# Editing a helical minibinder against a Nocardia YbaB/EbfC protein

The target is a YbaB/EbfC family nucleoid-associated protein from Nocardia, possibly just one domain of it.

Target sequence: MPTRVIRLSRRNFDRGTTLSRANGPDEIQRINEQLAGIRGSARAQDGSVSIVADVGGRIKDLWIADWAVEQHGTQRLAEIIIDKHRTALAAAHDEALRVFDAPEGSRAPQL

Starting binder: MSKETKKALKKQYKKYLRSQNKKNLENIKDSLDERLEKWGKRRGGKGGKKAEKIFKELKEALEEILKKMIAEAEEEED

Predicted structure:
Amino acid sequence: MPTRVIRLSRRNFDRGTTLSRANGPDEIQRINEQLAGIRGSARAQDGSVSIVADVGGRIKDLWIADWAVEQHGTQRLAEIIIDKHRTALAAAHDEALRVFDAPEGSRAPQL
Amino acid sequence: MSKETKKALKKQYKKYLRSQNKKNLENIKDSLDERLEKWGKRRGGKGGKKAEKIFKELKEALEEILKKMIAEAEEEED
Repeated sequence: MPTRVIRLSRRNFDRGTTLSRANGPDEIQRINEQLAGIRGSARAQDGSVSIVADVGGRIKDLWIADWAVEQHGTQRLAEIIIDKHRTALAAAHDEALRVFDAPEGSRAPQL
Repeated sequence: MSKETKKALKKQYKKYLRSQNKKNLENIKDSLDERLEKWGKRRGGKGGKKAEKIFKELKEALEEILKKMIAEAEEEED
């Protein structure tokens, strides 16, 4: 079963020693890069904030209702934004993890 | 890829995601300025100085929360 050996990346010129094991950090990093298009989103229950994040937590969209500051104040609104970012990030991570549940090579048509 | 290998890799990726907490927080910080500036400009067109003060206060509140969260994440790396 030699397919678990990962070829060494060019960052480390030392051959594929302990750094190229099948489950090493470089393999995980490549998977993370492959999943970079996944998005998670969340919306505050009162409609004050909507946010979209990617797997790395970068904010891809942020919408704040015009009334939100007067309703919550700046401190509370900041807390809501961070809370909804956490939810959006968790949704992105959950979606990314579901990729591992799909059978290898059996991508069903979505239609 | 075998079912056992996918399961092991999923577990490792989940652990990796947890290890990225500090980097994710830094990504929030980096991407947030542009989003808040856009929101503040839309809101500031009619609001003048009040809208500019609110944008500044919101930005400062967010930065304070993120700074604390990043500091906590740095402790966990040790």

The binder has 78 residues and two helices. Its long first helix starts against the target helices carrying I28 and F100, crosses the target's G56 loop, and follows the strand from K60 to I64. The second lies along the target helix that includes T74 to I82. Every structure and binding effect here is a computed prediction, not a measurement.

## K14P/L17H/R35L

Binder K14 touches target L97, L17 touches target H93 and L97, and R35 hydrogen-bonds to the target's K60 backbone. Introduced into the binder, these edits give a predicted affinity that is badly compromised.

The binder shifts, P14 and H17 have no steady partners, and L35 meets target I6, L8 and L62. Proline lacks the backbone NH a helix needs, so it may contribute. The start remains the best design so far.

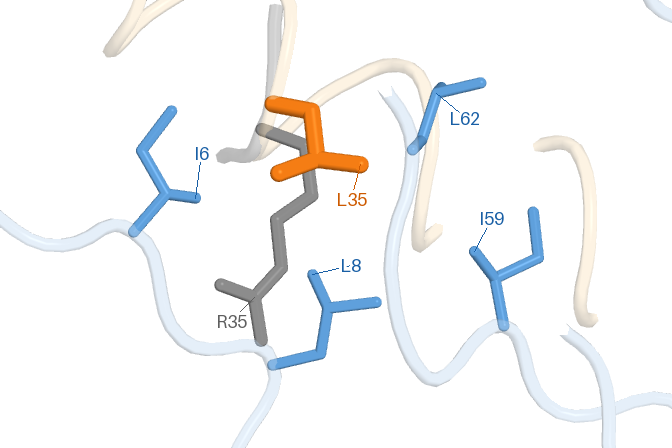
R35L near target I6, L8, I59 and L62, with the old binder overlaid on the new pose (old side chain gray, new orange, target blue). Dashes in these pictures mark polar contacts in a single prediction; a bond that most other predictions lack is treated as absent in the text.

## Y13L/I28V/L32M/A61I

Binder Y13 lies against target I28, L35 and F100 and hydrogen-bonds to N32. Binder I28, L32 and A61 touch target H85, I59 and Q75, respectively. Honestly, this mutant looks like a big step backward in the prediction.

All four replacements find contacts, but L13 cannot bond to target N32, and binder Y16 loses its bond there too. That polar anchoring may be what is missing.

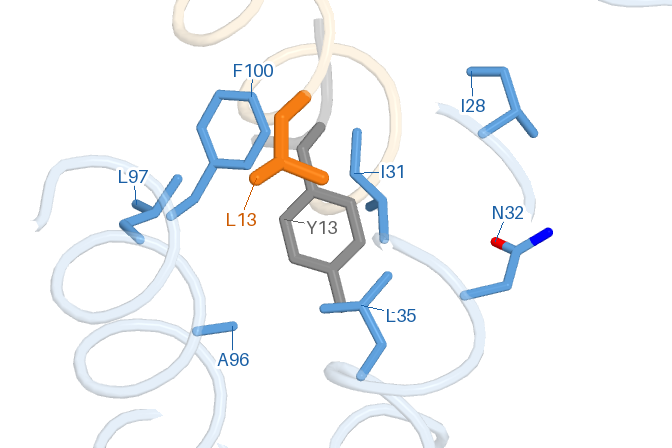
Y13L among target I28, N32, L35 and F100.

## M1I/Q12D/L17M/R43F

Binder M1 grazes target E104, Q12 touches target I28, L17 sits on target H93 and L97, and R43 bonds to the target's D66 backbone. With these edits, the modelled complex seems much more loosely bound.

The pose moves. I1 gains target E27 and I31, but D12 loses its partner, M17 keeps only H93, and F43 makes no hydrogen bond. Binder Y13 also leaves target N32, so the losses plausibly outweigh the gain.

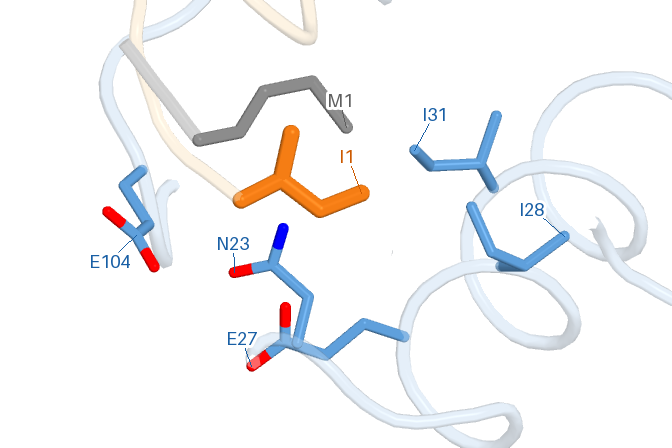
M1I near target E27, I31 and E104, with the old binder overlaid on the new pose.

## K10I/L17I/S31V

Binder K10 forms a salt bridge with target D101, L17 contacts target H93 and L97, and S31 bonds to the target's I59 backbone. Together, the edits give a computed affinity that is sharply reduced.

In the shifted pose, the salt bridge and serine bond are gone, and neither I10 nor I17 reaches target L97. All three replacements are beta-branched, which may also strain the helix.

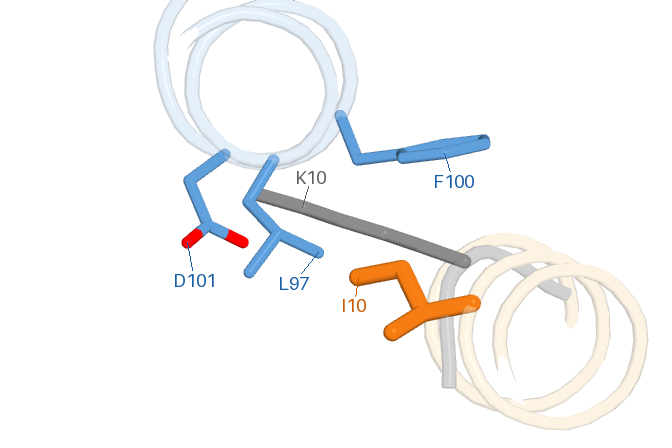
K10I beside target L97, F100 and D101, with the old binder overlaid on the new pose.

## K3N/Q12L/K14D/R35E

Binder K3 has no steady partner, Q12 touches target I28, K14 touches target L97, and R35 lies on target K60 and L62. As modelled, this mutant looks like an improvement, and it becomes the best design so far.

L12 and D14 keep their predecessors' partners, while E35 lies on target I59, D61 and L62. Binder M1 and L9 pick up the target's tail at Q110 and L111. Leucine probably suits the greasy target I28 better than glutamine does, but no edit is isolated, and E35 sits near the like-charged D61. All four carry forward.

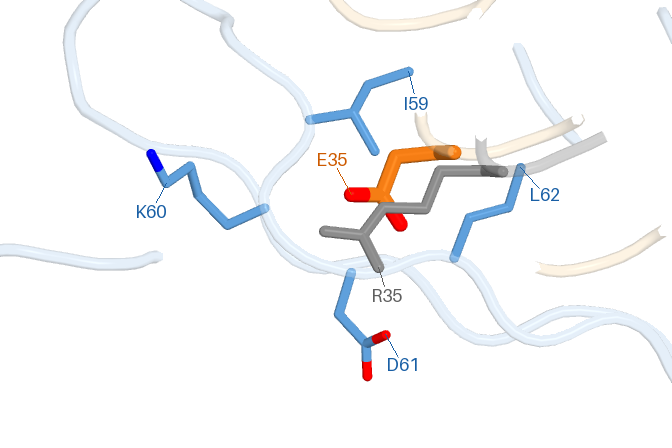
R35E against target I59, K60, D61 and L62.

## L17Y/N24Q/N27H/R43Y

Binder L17 rests on target H93 and L97, N24 on target G56 and L89, and N27 bonds to the G56 backbone. Binder R43 now only brushes target D66. With these edits, the predicted complex seems far more loosely bound.

The binder moves, and Y17 and H27 engage the target's N-terminal stretch around I6. Q24 and Y43 hardly touch anything. The short asparagines probably fit the G56 loop better than their larger replacements.

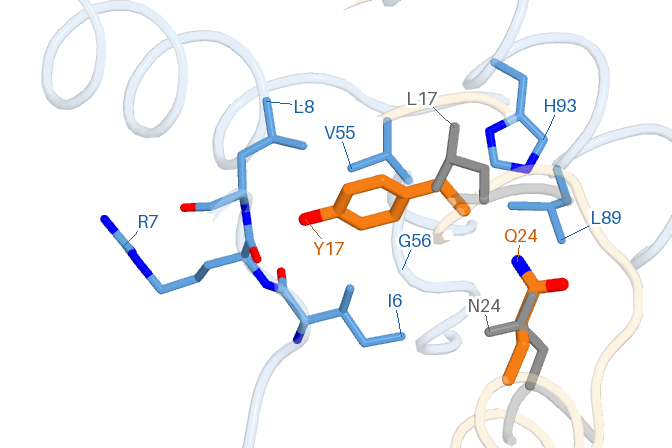
L17Y and N24Q near target I6, L8, G56 and H93, with the old binder overlaid on the new pose.

## L12I/R42Q/L62I/M69R

Binder L12 contacts target I28, R42 skims target L62, binder L62 covers target A78, I81 and I82, and M69 touches I82. Introduced into the binder, the edits are predicted to weaken affinity greatly.

I62 keeps its partners, but the pose shifts and I12 and Q42 have none. R69 trades hydrophobic contact for a salt bridge with target D83, close to the positive R86, which may be a poor exchange.

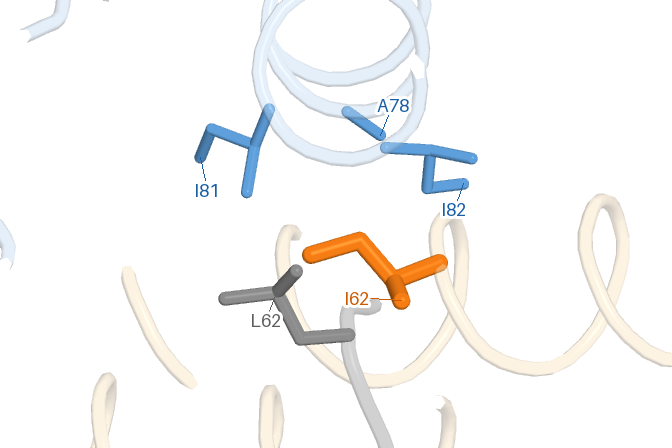
L62I against target A78, I81 and I82.

## K6A/Y16F/L36V

Binder K6 bonds to the target's A102 backbone, Y16 touches target I28 and bonds to N32, and L36 grazes target L62. This mutant looks like a major step backward in the model.

No reliable pose emerges. Removing the lysine amine and tyrosine hydroxyl could cost two anchors, but that is inferred from the earlier structure.

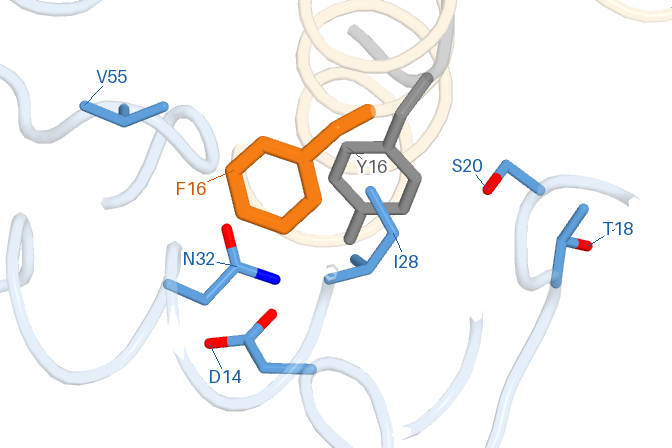
Y16F near target I28 and N32, with the mutant overlaid on the earlier pose.

## Y16Q/L17T/L62F/I65L

Binder Y16 contacts target I28 and N32, and L17 contacts target H93 and L97. Binder L62 and I65 share target A78 and I82. With these edits, the complex is expected to be much more loosely bound.

F62 holds its contacts and L65 loses target I82. In the shifted pose, Q16 leaves its site and T17 keeps only H93, so the first helix may be the bigger problem.

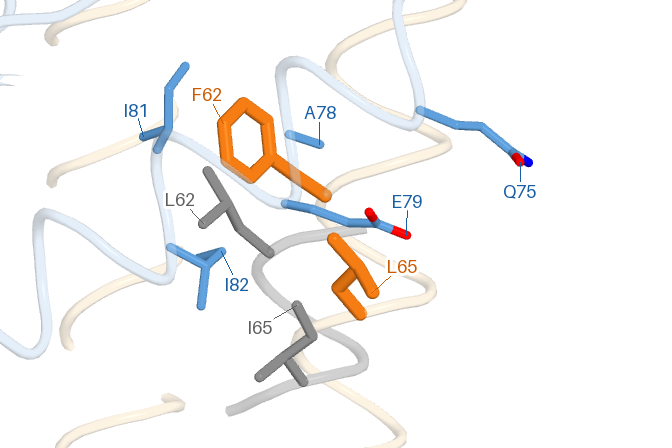
I65L and L62F against target A78, E79, I81 and I82.

## L17T/N27V/E57Q/L58V

Binder L17 meets target H93 and L97, and N27 bonds to target G56. Binder E57 touches target T74, while L58 spans target T74, L77, A78 and I81. The edits give a predicted affinity that is severely compromised.

The binder shifts, T17 loses L97 and V27 loses the loop bond. Q57 and V58 touch only T74, suggesting that valine is too short to fill leucine's place.

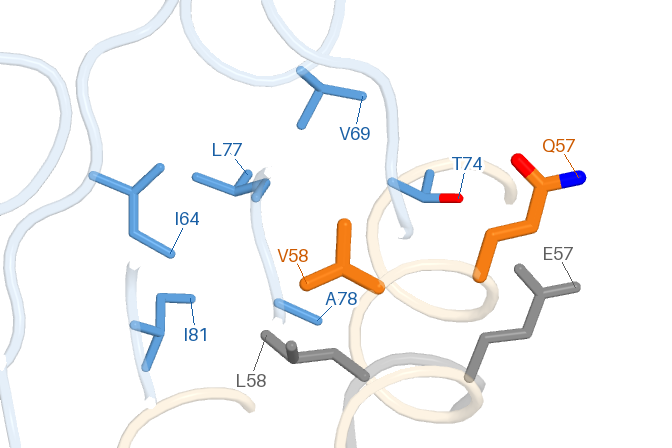
L58V and E57Q near target T74, L77, A78 and I81.

## Q20T/N27T/S31L/I54Y

Binder Q20 has no steady contact, N27 and S31 bond to the target backbone at G56 and I59, and I54 touches target V69. Honestly, the prediction for this mutant looks far worse.

The binder has no dependable placement. Leucine cannot make serine's side-chain bond and might crowd the target backbone, though the other edits could matter as much.

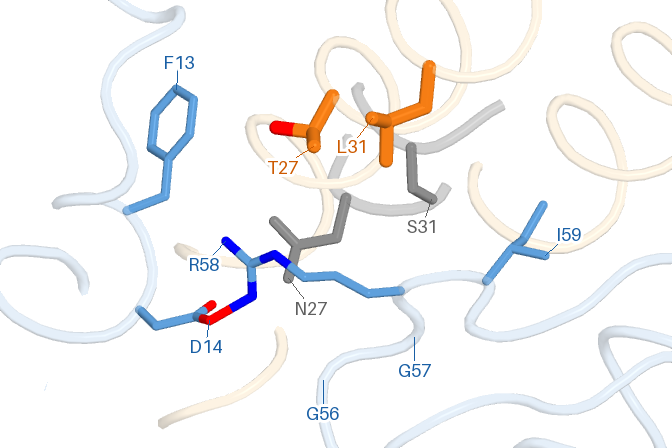
S31L and N27T by target G56, R58 and I59, with the mutant overlaid on the earlier pose.

## S19D/Q20E/R43Q/I65K

Binder S19 and Q20 lack steady partners, R43 brushes target D66, and I65 lies on target A78, E79 and I82. With these edits, the computed complex seems much less tightly bound.

E20 forms a salt bridge with target R86, and K65 forms one with target E79 while keeping its packing. Yet the pose shifts and binder L12 leaves target I28. The local contacts do not explain a drop this large.

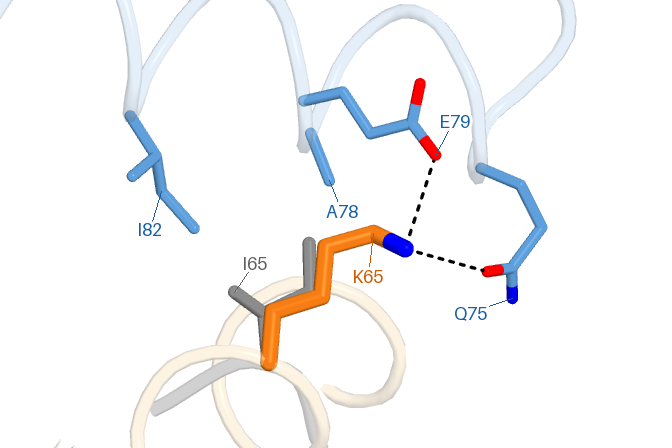
I65K near target A78, E79 and I82, with the old binder overlaid on the new pose.

## M1L/Y13F/E26M

Binder M1 touches target Q110, and E26 has no steady contact. Binder Y13 sits on target I31, L35 and F100 and bonds to N32. Introduced into the binder, these edits cut the predicted affinity sharply.

F13 slides toward target A96 and L97, L1 meets target I31 and F100, and binder L12 and Y16 leave target I28. As with Y13L, the N32 bond is gone, suggesting that the hydroxyl helps position this helix.

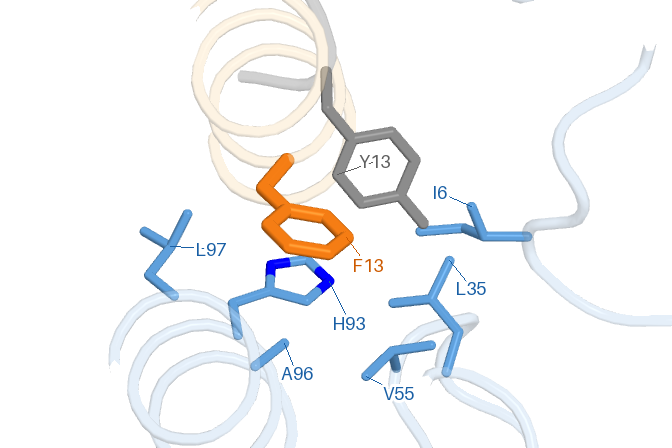
Y13F near target L35, A96 and L97, with the old binder overlaid on the new pose.

## M1Q/W39F/I65M

Binder M1 contacts target Q110. Binder W39 lies on target I64 and V69 and bonds to the I64 backbone, while I65 covers target A78, E79 and I82. In the model, this mutant looks like a wash, and it is not kept.

Q1 lets go of the tail, F39 retains only packing on I64, and M65 keeps the same partners. Neither the tail contact nor the tryptophan's bond appears essential.

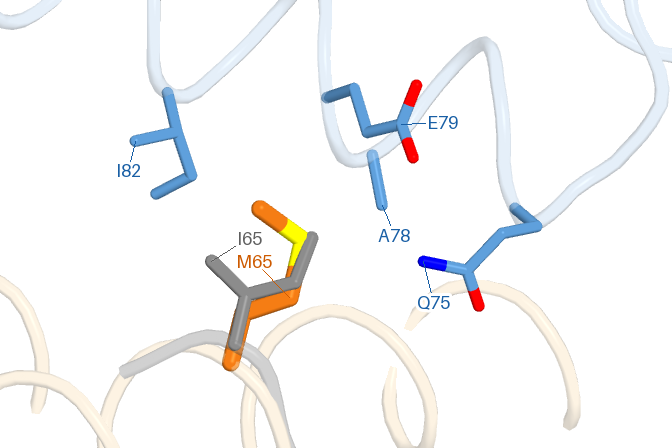
I65M against target A78, E79 and I82.

## L12Q/Y13H/K23R/L58F

Binder L12 touches target I28, Y13 bonds to target N32 and packs beside F100, K23 has no steady partner, and L58 spans target T74 to I81. With these edits, the predicted complex seems far more loosely bound.

No convincing pose is found. Glutamine at 12 is compatible with the starting pose, so the shorter H13 and bulkier F58 are likelier causes.

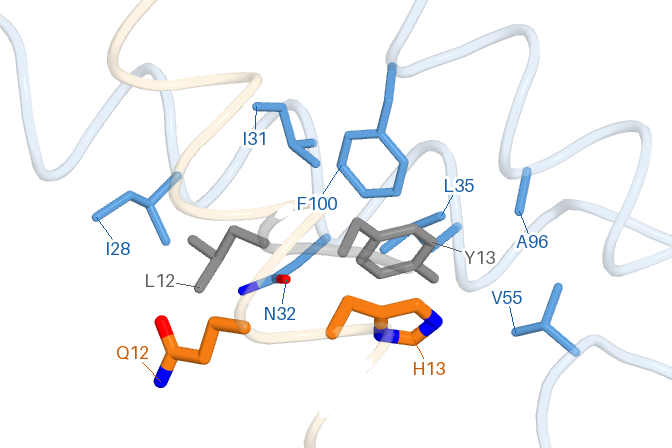
Y13H and L12Q near target I28, N32, L35 and F100.

## I28D/R43K/L58W

Binder I28 rests on target I59 and H85, R43 skims target D66, and L58 nestles against target L77 and I81. The edits give a modelled affinity that is heavily compromised.

The pose is too uncertain to read. Aspartate would put a charge against target I59, and tryptophan may overfill the site that valine seems to underfill.

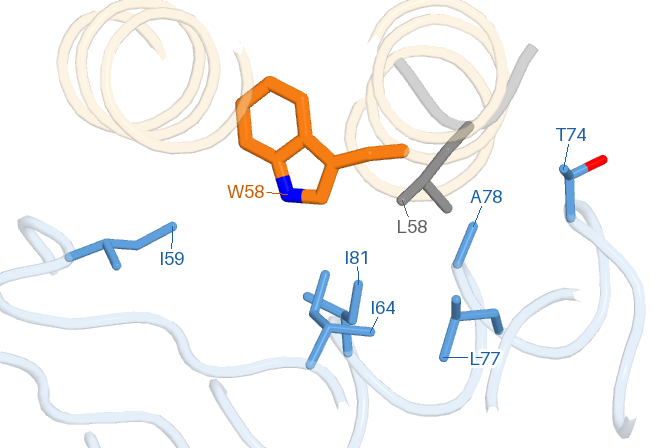
L58W near target T74, L77, A78 and I81, with the mutant overlaid on the earlier pose.

## L9M/Y13N/K23S/E26L

Binder L9 touches target F100 and L111, Y13 bridges target N32 and the neighboring hydrophobic patch, and K23 and E26 make no steady contacts. This mutant looks like a large predicted step backward.

In the shifted pose, M9 lies on target A96 and F100, while N13 only grazes target H93. Asparagine is polar but probably lacks tyrosine's reach and packing surface.

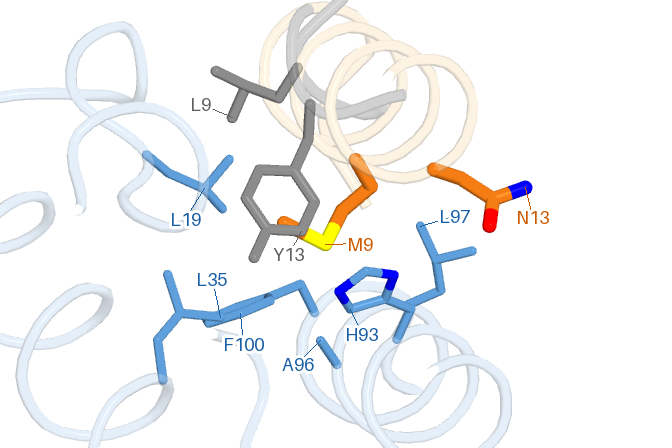
Y13N and L9M near target L35, H93, A96 and F100, with the old binder overlaid on the new pose.

## K15M/S31M/L66K

Binder K15 sits near the like-charged target R21, S31 bonds to the target's I59 backbone, and L66 touches target I82. With these edits, the modelled complex seems much more weakly held.

There is no trustworthy pose. Any relief of repulsion may be outweighed by bulk at 31 and a charge against target I82.

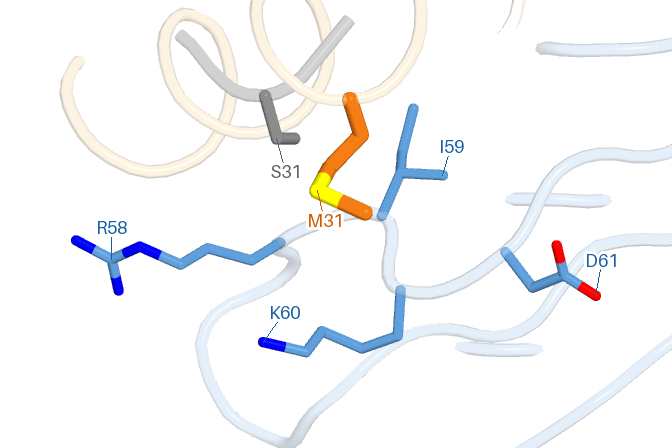
S31M by target R58, I59, K60 and D61, with the mutant overlaid on the earlier pose.

## M1Q/W39F/F55V

Binder M1 touches target Q110, W39 contacts target I64 and V69, and F55 has no steady target contact. Introduced into the binder, these edits give a predicted affinity that is improved, and all three are kept.

F39 packs on both I64 and V69, binder R43 gains a salt bridge with target E70, and Q1 and V55 have no steady partners. M1Q/W39F is neutral alongside I65M, so the difference lies in adding F55V, keeping I65, or both. V55 might act indirectly, through packing between the binder's helices.

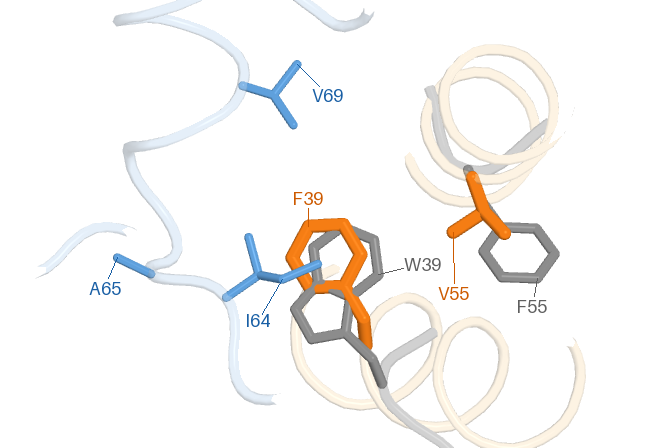
W39F and F55V near target I64, A65 and V69.

## What the predictions favor

The best design overall is M1Q/K3N/Q12L/K14D/R35E/W39F/F55V, with a confidently modelled interface and better predicted binding than the start.

Final binder: QSNETKKALKKLYDKYLRSQNKKNLENIKDSLDEELEKFGKRRGGKGGKKAEKIVKELKEALEEILKKMIAEAEEEED

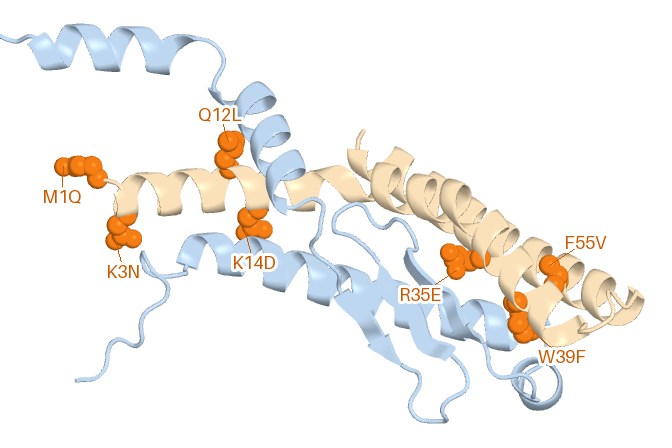
The final complex, with the target pale blue, the binder pale orange and the changed side chains as orange spheres.

Since edits always come in groups, these preferences are inferences. At the start of the first helix, the predictions favor leucines at binder 9, 12 and 17 against target F100, I28 and L97. They favor tyrosines at 13 and 16, combining packing with bonds to target N32, and lysines at 6 and 10 for target A102 and D101.

Along the target's G56 loop and adjoining strand, they favor small polar residues at binder N24, N27 and S31, with hydrophobic I28 between them. Farther along, E35 is accommodated, either tested aromatic fits at 39, and R42 and R43 supply backbone bonds.

On the second helix, they favor medium-sized hydrophobic side chains at binder 54, 58, 62, 65, 66 and 69, covering target V69, L77, A78, I81 and I82.

The changes to avoid are replacing binder Y13, Y16 or L17, enlarging S31, resizing L58, and putting charges against target I82, even when they offer a new salt bridge.